# Redesigning a nanobody against a Gemella pentapeptide repeat protein

The target is a pentapeptide repeat protein from Gemella, possibly a single domain of it.

Target sequence: MRRANLQYANIKGAKLYAAVLEGANLKNIIFDNKTEYYKLYCPEQGAFIAYKKGLNNRIIKLLIPSDSKRVSSTRNCCRCDKAKVLEIKNFEGTIFYDEAWSTVAEDFCYKLGEWIYAGNFNEDRWYDSTGGIHFWMTEEEAKNIKNKRCRR

Starting nanobody, numbered sequentially along the chain: QVQLQESGGGLVQPGGSLRLSCAASGRTFSFAGVSWFRQAPGKEREFVATASLYTDYAFYADSVQGRFTVSRDNAKNTVYLQMNSLKPEDTAVYYCAINRSTPSGKDEQYWGQGTQVTVSS

The two are predicted to dock like this:
């Protein structure tokens, strides 16, 4: 469905997981509360806690502040333009670390207590592998990432 | 360099309490969290408890859940392990540990020398 013209399409009750909506025309699309993955997977407003995995299986706990831009496409992976690093730990939750390196951006390091910013944040939610700080809503989702499109 | 020193161990009767301290020196304060381990004679070192120094997260081994509590005093660069309702099976040398990343990106794990806890009639 990339670059498809879906203007006025009825997607009530559609199961959109992993659907490719990049570049699609969604103007006046008809959806309902049963249309899966059309709403944001993360909270649309307010501050919340999120998670991601760094190099060496370090779990990074993030604060996504209320003024952070946030989007998600048709998967559980989300993106934001800023976050604060609250905690870095091993998978078992028994050891804490002061840093964790990105698994995909070789020069990027998450440092405990610091704010991080994505100046290249892309507000077009239907692009999965694009600019932003990627995150998941639960530790378990972050630990079990298998889709490379969401690993940024 | 960061150095860790445990203290507060000793001999206590079953049902008693002890408070262990883990003091850090060599820096003002910069731990991500502190983990407590113990090793009884003839056994492997086992995890006891951990706490984040930035959030309210704490996690305890099943064998100590509800009896042990981790707390901290940031002004003193000290973390505490409050041990209540002690049992003979809690007898061990107790260690605190932290992990730090080096400029080279490798982990450095720092351990204290340990403090003996003996729970006996």
């Amino acid at each position: 469905m990339r670059r498809a013209n879906l203007q006025y399409a009825n997607i009530k009750g559609a199961k959109l997981y992993a659907a490719v909506l990049e570049g699609a025309n969604l103007k006046n699309i008809i959806f309902d509360n049963k249309t899966e993955y059309y709403k944001l997977y993360c909270p649309e407003q307010g501050a919340f806690i999120a998670y991601k995995k760094g190099l060496n299986n370090r779990i990074i706990k993030l604060l996504i502040p209320s003024d952070s831009k946030r989007v998600s496409s048709t998967r559980n992976c989300c993106r934001c333009d800023k976050a604060k690093v609250l905690e870095i730990k091993n998978f078992e939750g028994t050891i804490f670390y002061d840093e964790a390196w990105s698994t995909v951006a070789e020069d990027f390091c998450y440092k405990l207590g610091e704010w991080i910013y994505a100046g290249n944040f892309n507000e077009d939610r239907w692009y999965d592998s694009t600019g932003g700080i990627h995150f998941w809503m639960t530790e378990e989702e972050a630990k079990n990432i298998k889709n490379k499109r969401c690993r940024r | 360099q960061v150095q860790l020193q445990e203290s507060g161990g000793g001999l206590v009767q079953p049902g008693g309490s002890l408070r262990l301290s883990c003091a850090a020196s060599g820096r003002t304060f910069s731990f991500a969290g502190v983990s407590w381990f113990r090793q009884a004679p003839g056994k492997e070192r086992e995890f006891v408890a951990t706490a984040s120094l930035y959030t309210d997260y704490a996690f305890y081994a099943d064998s100590v859940q509800g009896r042990f509590t981790v707390s901290r005093d940031n002004a003193k660069n000290t973390v505490y392990l409050q041990m209540n309702s002690l049992k003979p099976e809690d007898t061990a040398v107790y260690y605190c540990a932290i992990n730090r990343s080096t400029p080279s990106g490798k982990d450095e794990q720092y351990w204290g020398q340990g403090t003996q806890v003996t729970v006996s009639s």

Every structure and every change in binding described here is computed, not measured.

## S52W+Y57H+R100K+G105S

The way I see it, S52W+Y57H+R100K+G105S is a large predicted loss for binding. In the parent sequence, CDR2 residues Ser52 and Tyr57 both rest against the target's Phe96, and Tyr57 also meets Glu87 and hydrogen-bonds to the Gly93 backbone. In CDR3, Arg100 and Gly105 only graze the target. The variant cannot be placed reliably, so its contacts are unknown. Tryptophan may crowd Phe96, but the four changes cannot be separated.

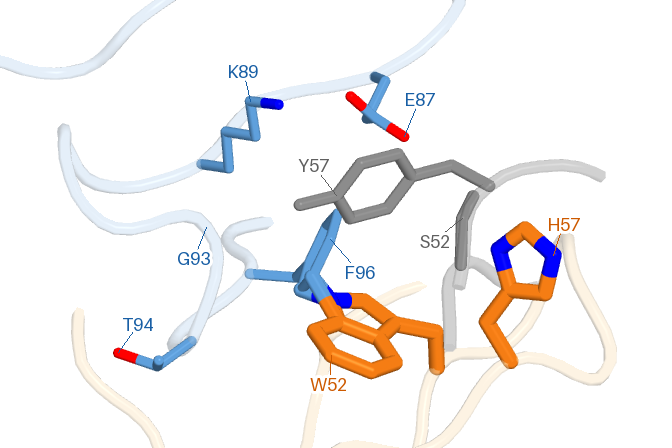
S52W and Y57H near the target's Glu87, Gly93 and Phe96, with old side chains gray, new ones orange and target residues blue. Here and below, any dashes link polar atoms that lie close in one sampled model; the text goes by what most predictions agree on, which may be fewer bonds.

## A32G

If A32G is made, binding to the target is predicted to be comparable. Ala32, in CDR1, lies against the target's Phe96 and Tyr97, which glycine only brushes. The salt bridge from the binder's Asp107 to the target's Arg58 also disappears. The contacts do not explain why this costs so little, and the parent sequence stays.

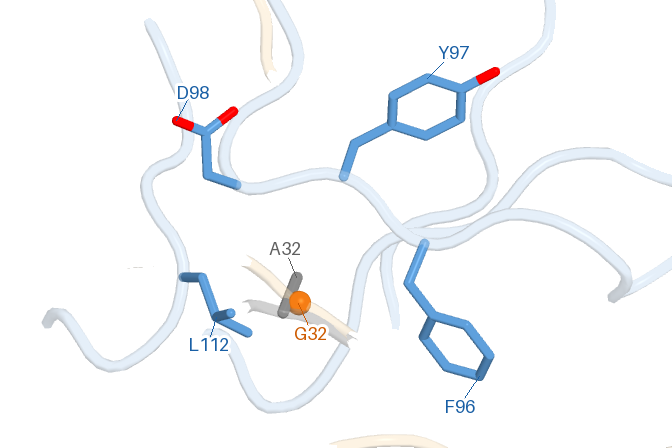
A32G beside the target's Phe96, Tyr97, Asp98 and Leu112.

## Y54P+T55I+S101A+G105N

For the Y54P+T55I+S101A+G105N variant, the predicted affinity declines sharply. In the parent's CDR2, Tyr54 leans on the target's Leu112, while Thr55 touches Leu86 and hydrogen-bonds to Glu87. In CDR3, Ser101 hydrogen-bonds to the target's Arg58 and Asp98, and Gly105 skims Trp101. No dependable complex emerges. Stripping the hydroxyls from positions 55 and 101 could contribute, as could a proline constraining CDR2.

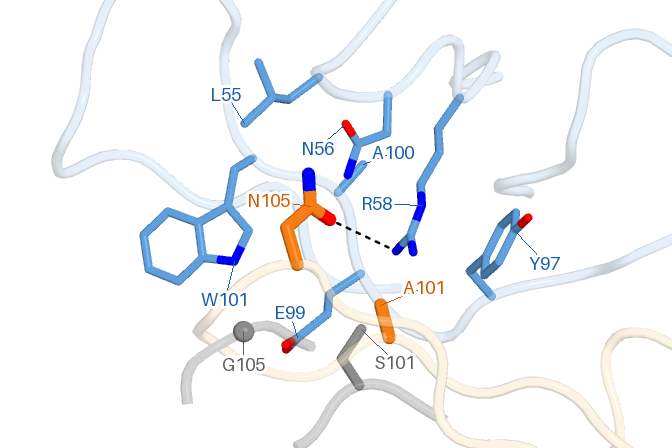
S101A and G105N with target residues including Asn56, Arg58, Glu99 and Trp101.

## T50S+S52D+Y57T+N99Y

The T50S+S52D+Y57T+N99Y variant is expected to bind the target far less avidly than the parent sequence. The binder's Thr50, Ser52 and Tyr57 all contact the target's Phe96, and Asn99 in CDR3 lies against Ile95 and Tyr97. The variant's position on the target is uncertain. I suspect that trimming two of Phe96's neighbours and charging the third suits that nonpolar ring poorly, though tyrosine might also be too large at 99.

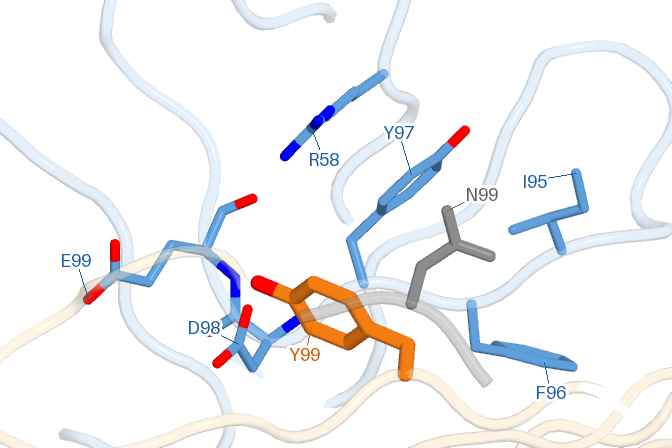
N99Y, laid onto the parent's pose, by the target's Ile95, Phe96 and Tyr97.

## G33W+S35N+S52L+F59Y

To my eye, G33W+S35N+S52L+F59Y is a heavy loss for predicted binding. The binder's Gly33 and Ser52 sit by the target's Phe96, while Ser35 hydrogen-bonds to the backbone of Thr94 and Phe59 rests on that same threonine. Every replacement is bigger than the original, and no convincing binding mode survives. Crowding along this strand is a plausible cause.

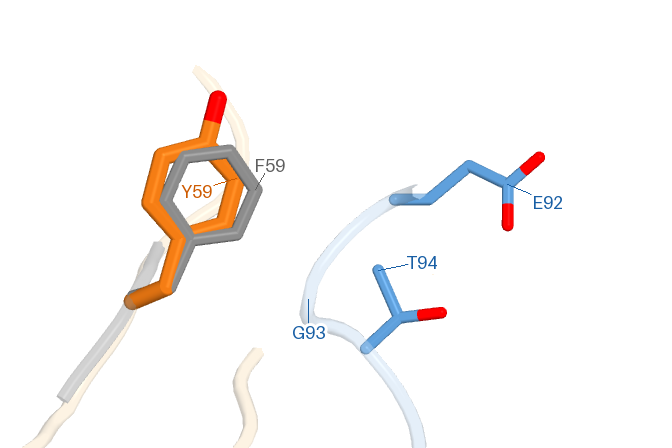
F59Y, laid onto the parent's pose, near the target's Glu92, Gly93 and Thr94.

## D107K

If D107K is made, binding is expected to be much poorer. Asp107, in CDR3, forms a salt bridge with the target's Arg58 and touches Tyr97. This change alone leaves the complex without a trustworthy pose. The A32G variant lost the bridge at little predicted cost, so I infer that the damage comes more from putting a positive charge next to Arg58.

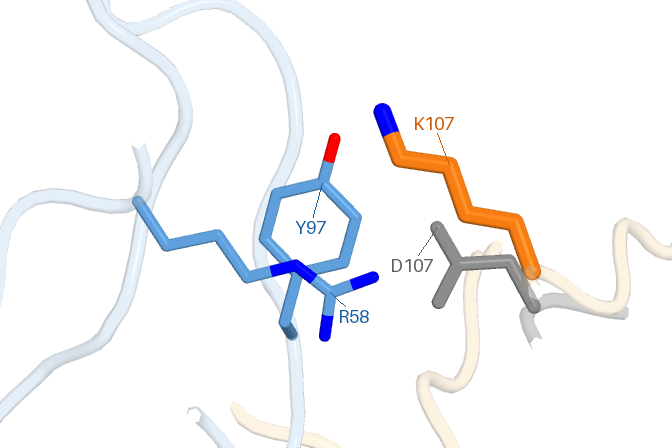
D107K, laid onto the parent's pose, beside the target's Arg58 and Tyr97.

## G33R+Y54Q+Y57W+F59Y

For the G33R+Y54Q+Y57W+F59Y variant, the computed affinity falls steeply. It puts a long, charged side chain where the binder's Gly33 approaches the target's Phe96, removes the Tyr54 ring from Leu112, and enlarges the aromatics facing Gly93 and Thr94. Again the nanobody cannot be placed with confidence. This variant shares F59Y and the loss of Gly33 with an earlier one, but neither change is isolated.

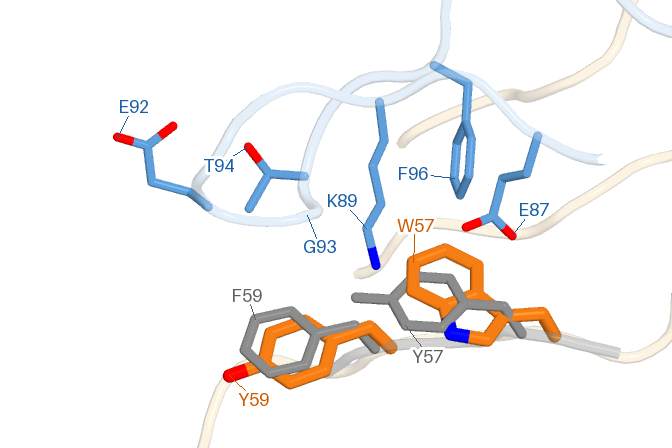
Y57W and F59Y, laid onto the parent's pose, near the target's Glu87, Gly93, Thr94 and Phe96.

## S30G

The S30G variant is predicted to bind more avidly than the parent sequence. Neither serine nor glycine at this CDR1 position makes lasting contact with the target, so the interface offers no explanation. Glycine may let the loop settle more comfortably, but that is a guess. S30G is carried forward.

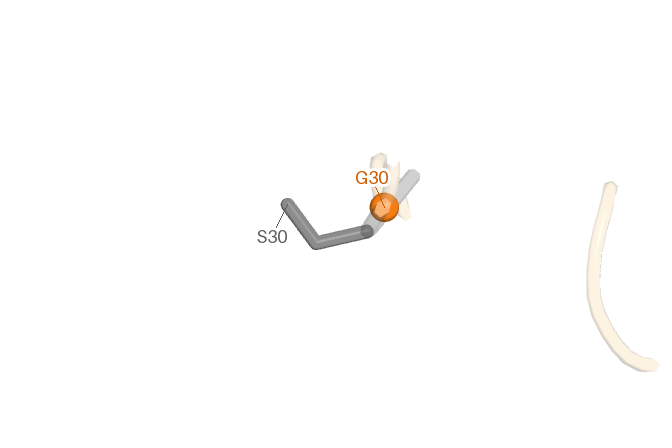
S30G, with no target residue close enough to be drawn.

## Q109M

As I read it, Q109M is a predicted gain for binding. Gln109, in CDR3, hardly reaches the target's Ile95, whereas methionine settles against it. A flexible, nonpolar side chain is probably a better partner for isoleucine than an amide is. Nearby, the binder's Arg100 gains a salt bridge to the target's Asp98, while Asn99 leaves Ile95 and Asp107 leaves Tyr97. Q109M joins the parent sequence.

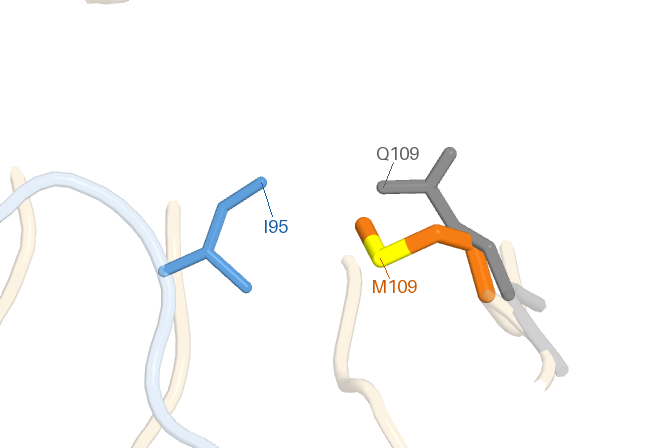
Q109M next to the target's Ile95.

## Y57R+F59K+N99P+S104R

If Y57R+F59K+N99P+S104R is introduced, binding is expected to be better. In CDR2, Arg57 gives up the tyrosine's hydrogen bond to the target's Gly93, but stays on Phe96 and forms a salt bridge with Glu87, despite the nearby positive charge of Lys61. Lys59 trades the phenylalanine's contact with Thr94 for contact with Gly93 and a hydrogen bond to the Glu92 backbone. Both side chains offer a nonpolar stem for packing and a charged tip for polar partners.

In CDR3, Pro99 meets the target's Ile95 as well as Tyr97, and may stiffen the loop. Ser104 had no regular partner, but Arg104 lies against Leu55 and Glu106 and hydrogen-bonds to the latter's backbone. The binder's Gly105 gains a backbone hydrogen bond to Asn56, and Tyr54 reaches Gly113. Arg100 and Ser101 lose their bonds to the target's Asp98, with Ser101 turning to Glu99. The credit belongs to the four changes together, and all are kept.

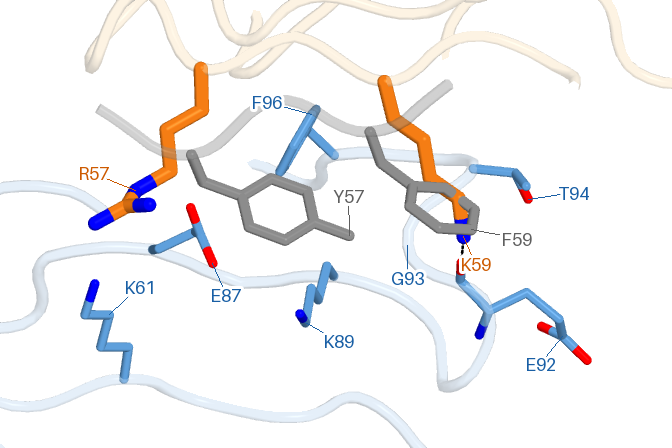
Y57R and F59K among target residues including Lys61, Glu87, Glu92 and Phe96.

## F31I+A58T+S101N

For the F31I+A58T+S101N variant, the predicted affinity improves. The binder's Ile31 loses the phenylalanine's glancing contact with the target's Asp98, and position 58 stays clear of the target. Asn101 exchanges the serine's hydrogen bond to Glu99 for one to Asp98, while still touching Glu99. Elsewhere, the binder's Tyr54 picks up Leu86, Lys59 picks up Thr94, and Arg57 comes near the like-charged Lys89. An amide donor suits this acidic pair, but the other two changes could be acting through loop shape. All three go forward.

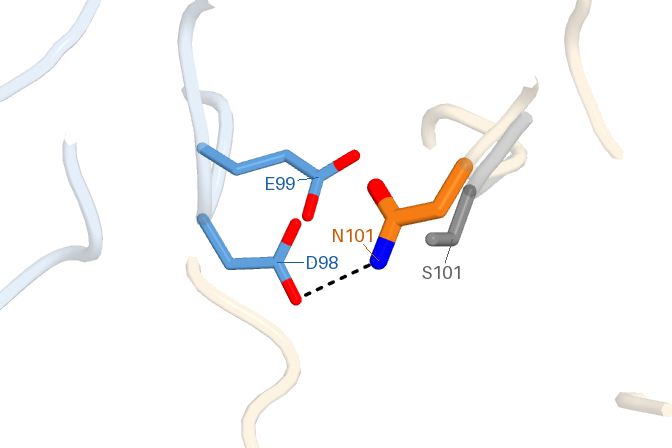
S101N beside the target's Asp98 and Glu99.

## S52T+Y54F+R57A+K59L

The S52T+Y54F+R57A+K59L variant is predicted to bind less avidly than the parent sequence. Thr52 and Ala57 still touch the target's Phe96, but alanine forfeits the Glu87 salt bridge. Phe54 keeps Leu112 and loses Leu86 and Gly113, while Leu59 lies on Gly93 and Thr94 without bonding to the Glu92 backbone. Alanine does remove the positive charge near the target's Lys61 and Lys89, but that relief seems not to repay the lost contacts. The variant is set aside.

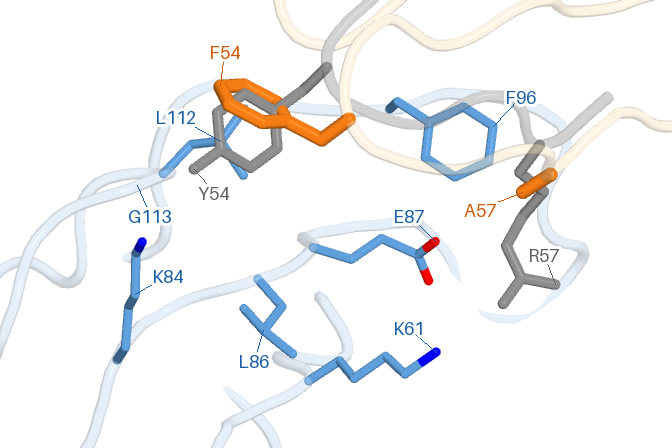
Y54F and R57A with target residues including Leu86, Glu87, Phe96 and Leu112.

## P99I

The way I see it, P99I is a major predicted loss for binding. Isoleucine touches the target's Ile95 and Tyr97 just as proline does, and the binder's Asp107 even regains Tyr97. The losses lie farther off: Tyr54 leaves the target's Leu86, Lys59 leaves Thr94, and Arg104 leaves Leu55. I infer that proline shapes CDR3 and helps seat the whole nanobody. Asparagine was workable here earlier, so isoleucine's branched bulk may also matter. Pro99 stays.

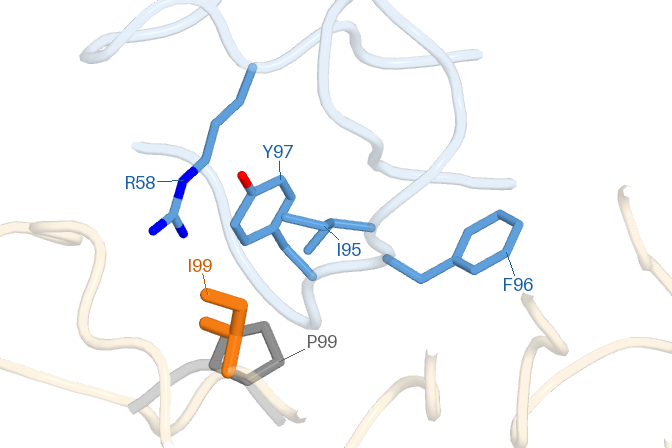
P99I near the target's Arg58, Ile95, Phe96 and Tyr97.

## G33F+K59H+G105M

If G33F+K59H+G105M is made, binding is predicted to be far poorer. In the parent, Gly33 sits by the target's Phe96, Lys59 bonds to the Glu92 backbone, and the backbone of Gly105 hydrogen-bonds to Asn56 and Arg58. The variant has no reliable placement. Both glycines may occupy spots with little room for a side chain, and histidine lacks lysine's reach.

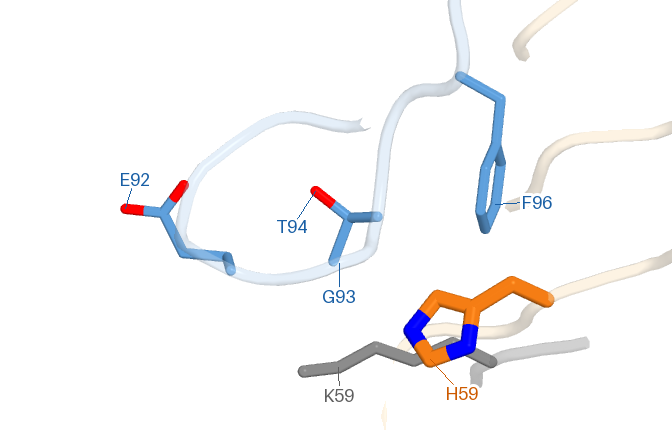
K59H by the target's Glu92, Gly93, Thr94 and Phe96.

## S52R+Y54R+T55E

For the S52R+Y54R+T55E variant, the modelled affinity drops a long way. Arg52 keeps contact with the target's Phe96 and adds a salt bridge to Glu87. However, Arg54 abandons the tyrosine's seat on Leu86, Leu112 and Gly113, and Glu55 loses the threonine's light touch on Leu86 and Glu87. The binder's Gly33 gains a backbone hydrogen bond to Phe96 and Ile31 meets Asp98, but Ala32 and Arg57 come off Phe96, and Lys59 off Thr94. The new bonds apparently cannot replace that packing, and the parent sequence stands.

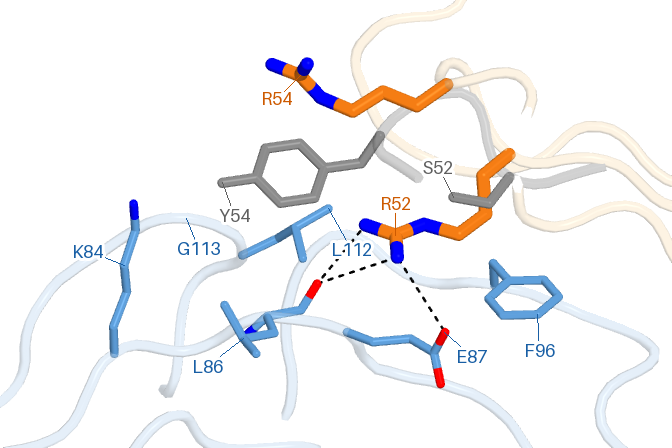
S52R and Y54R with target residues including Leu86, Glu87, Phe96 and Leu112.

## The best design overall

The best design carries S30G+F31I+Y57R+A58T+F59K+N99P+S101N+S104R+Q109M. It is predicted to bind far better than the starting nanobody, through a confidently modelled interface.

Final sequence: QVQLQESGGGLVQPGGSLRLSCAASGRTFGIAGVSWFRQAPGKEREFVATASLYTDRTKYADSVQGRFTVSRDNAKNTVYLQMNSLKPEDTAVYYCAIPRNTPRGKDEMYWGQGTQVTVSS

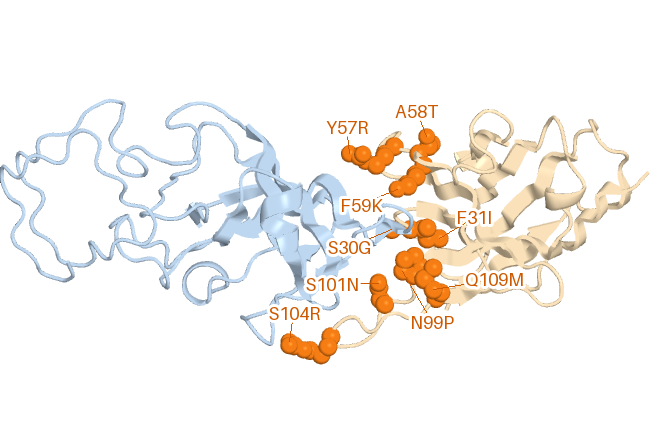
The whole final complex, with the target pale blue, the binder pale orange and side chains that differ from the start as orange spheres.

## What this target wants from a binder

The predictions favor close packing along the target's strand from Thr94 to Tyr97. The binder's Ser35, Phe47 and Thr50 hold Thr94, and the small Ala32, Thr50 and Ser52 surround Phe96. Proline at 99 and nonpolar methionine at 109 cover Ile95, with the proline also meeting Tyr97. Tyrosine at 54 serves the neighbouring patch of Leu86, Leu112 and Gly113.

Around that core, they favor an acid at binder position 107 facing the target's Arg58, and a hydrogen-bond donor at 101 for Asp98. Long basic side chains at 57, 59 and 104 reach Glu87 and the backbones of Glu92 and Glu106, although these arrived together and their separate worth is unknown. Glycine is preferred at 30, away from the interface.

The clearest things to avoid are lysine at 107 and isoleucine at 99, each a large predicted loss on its own. Every variant that replaced the binder's Gly33, Ser52, Tyr54 or Gly105 also fared worse than its parent, though always with other changes present, so the predictions more tentatively favor leaving those four alone.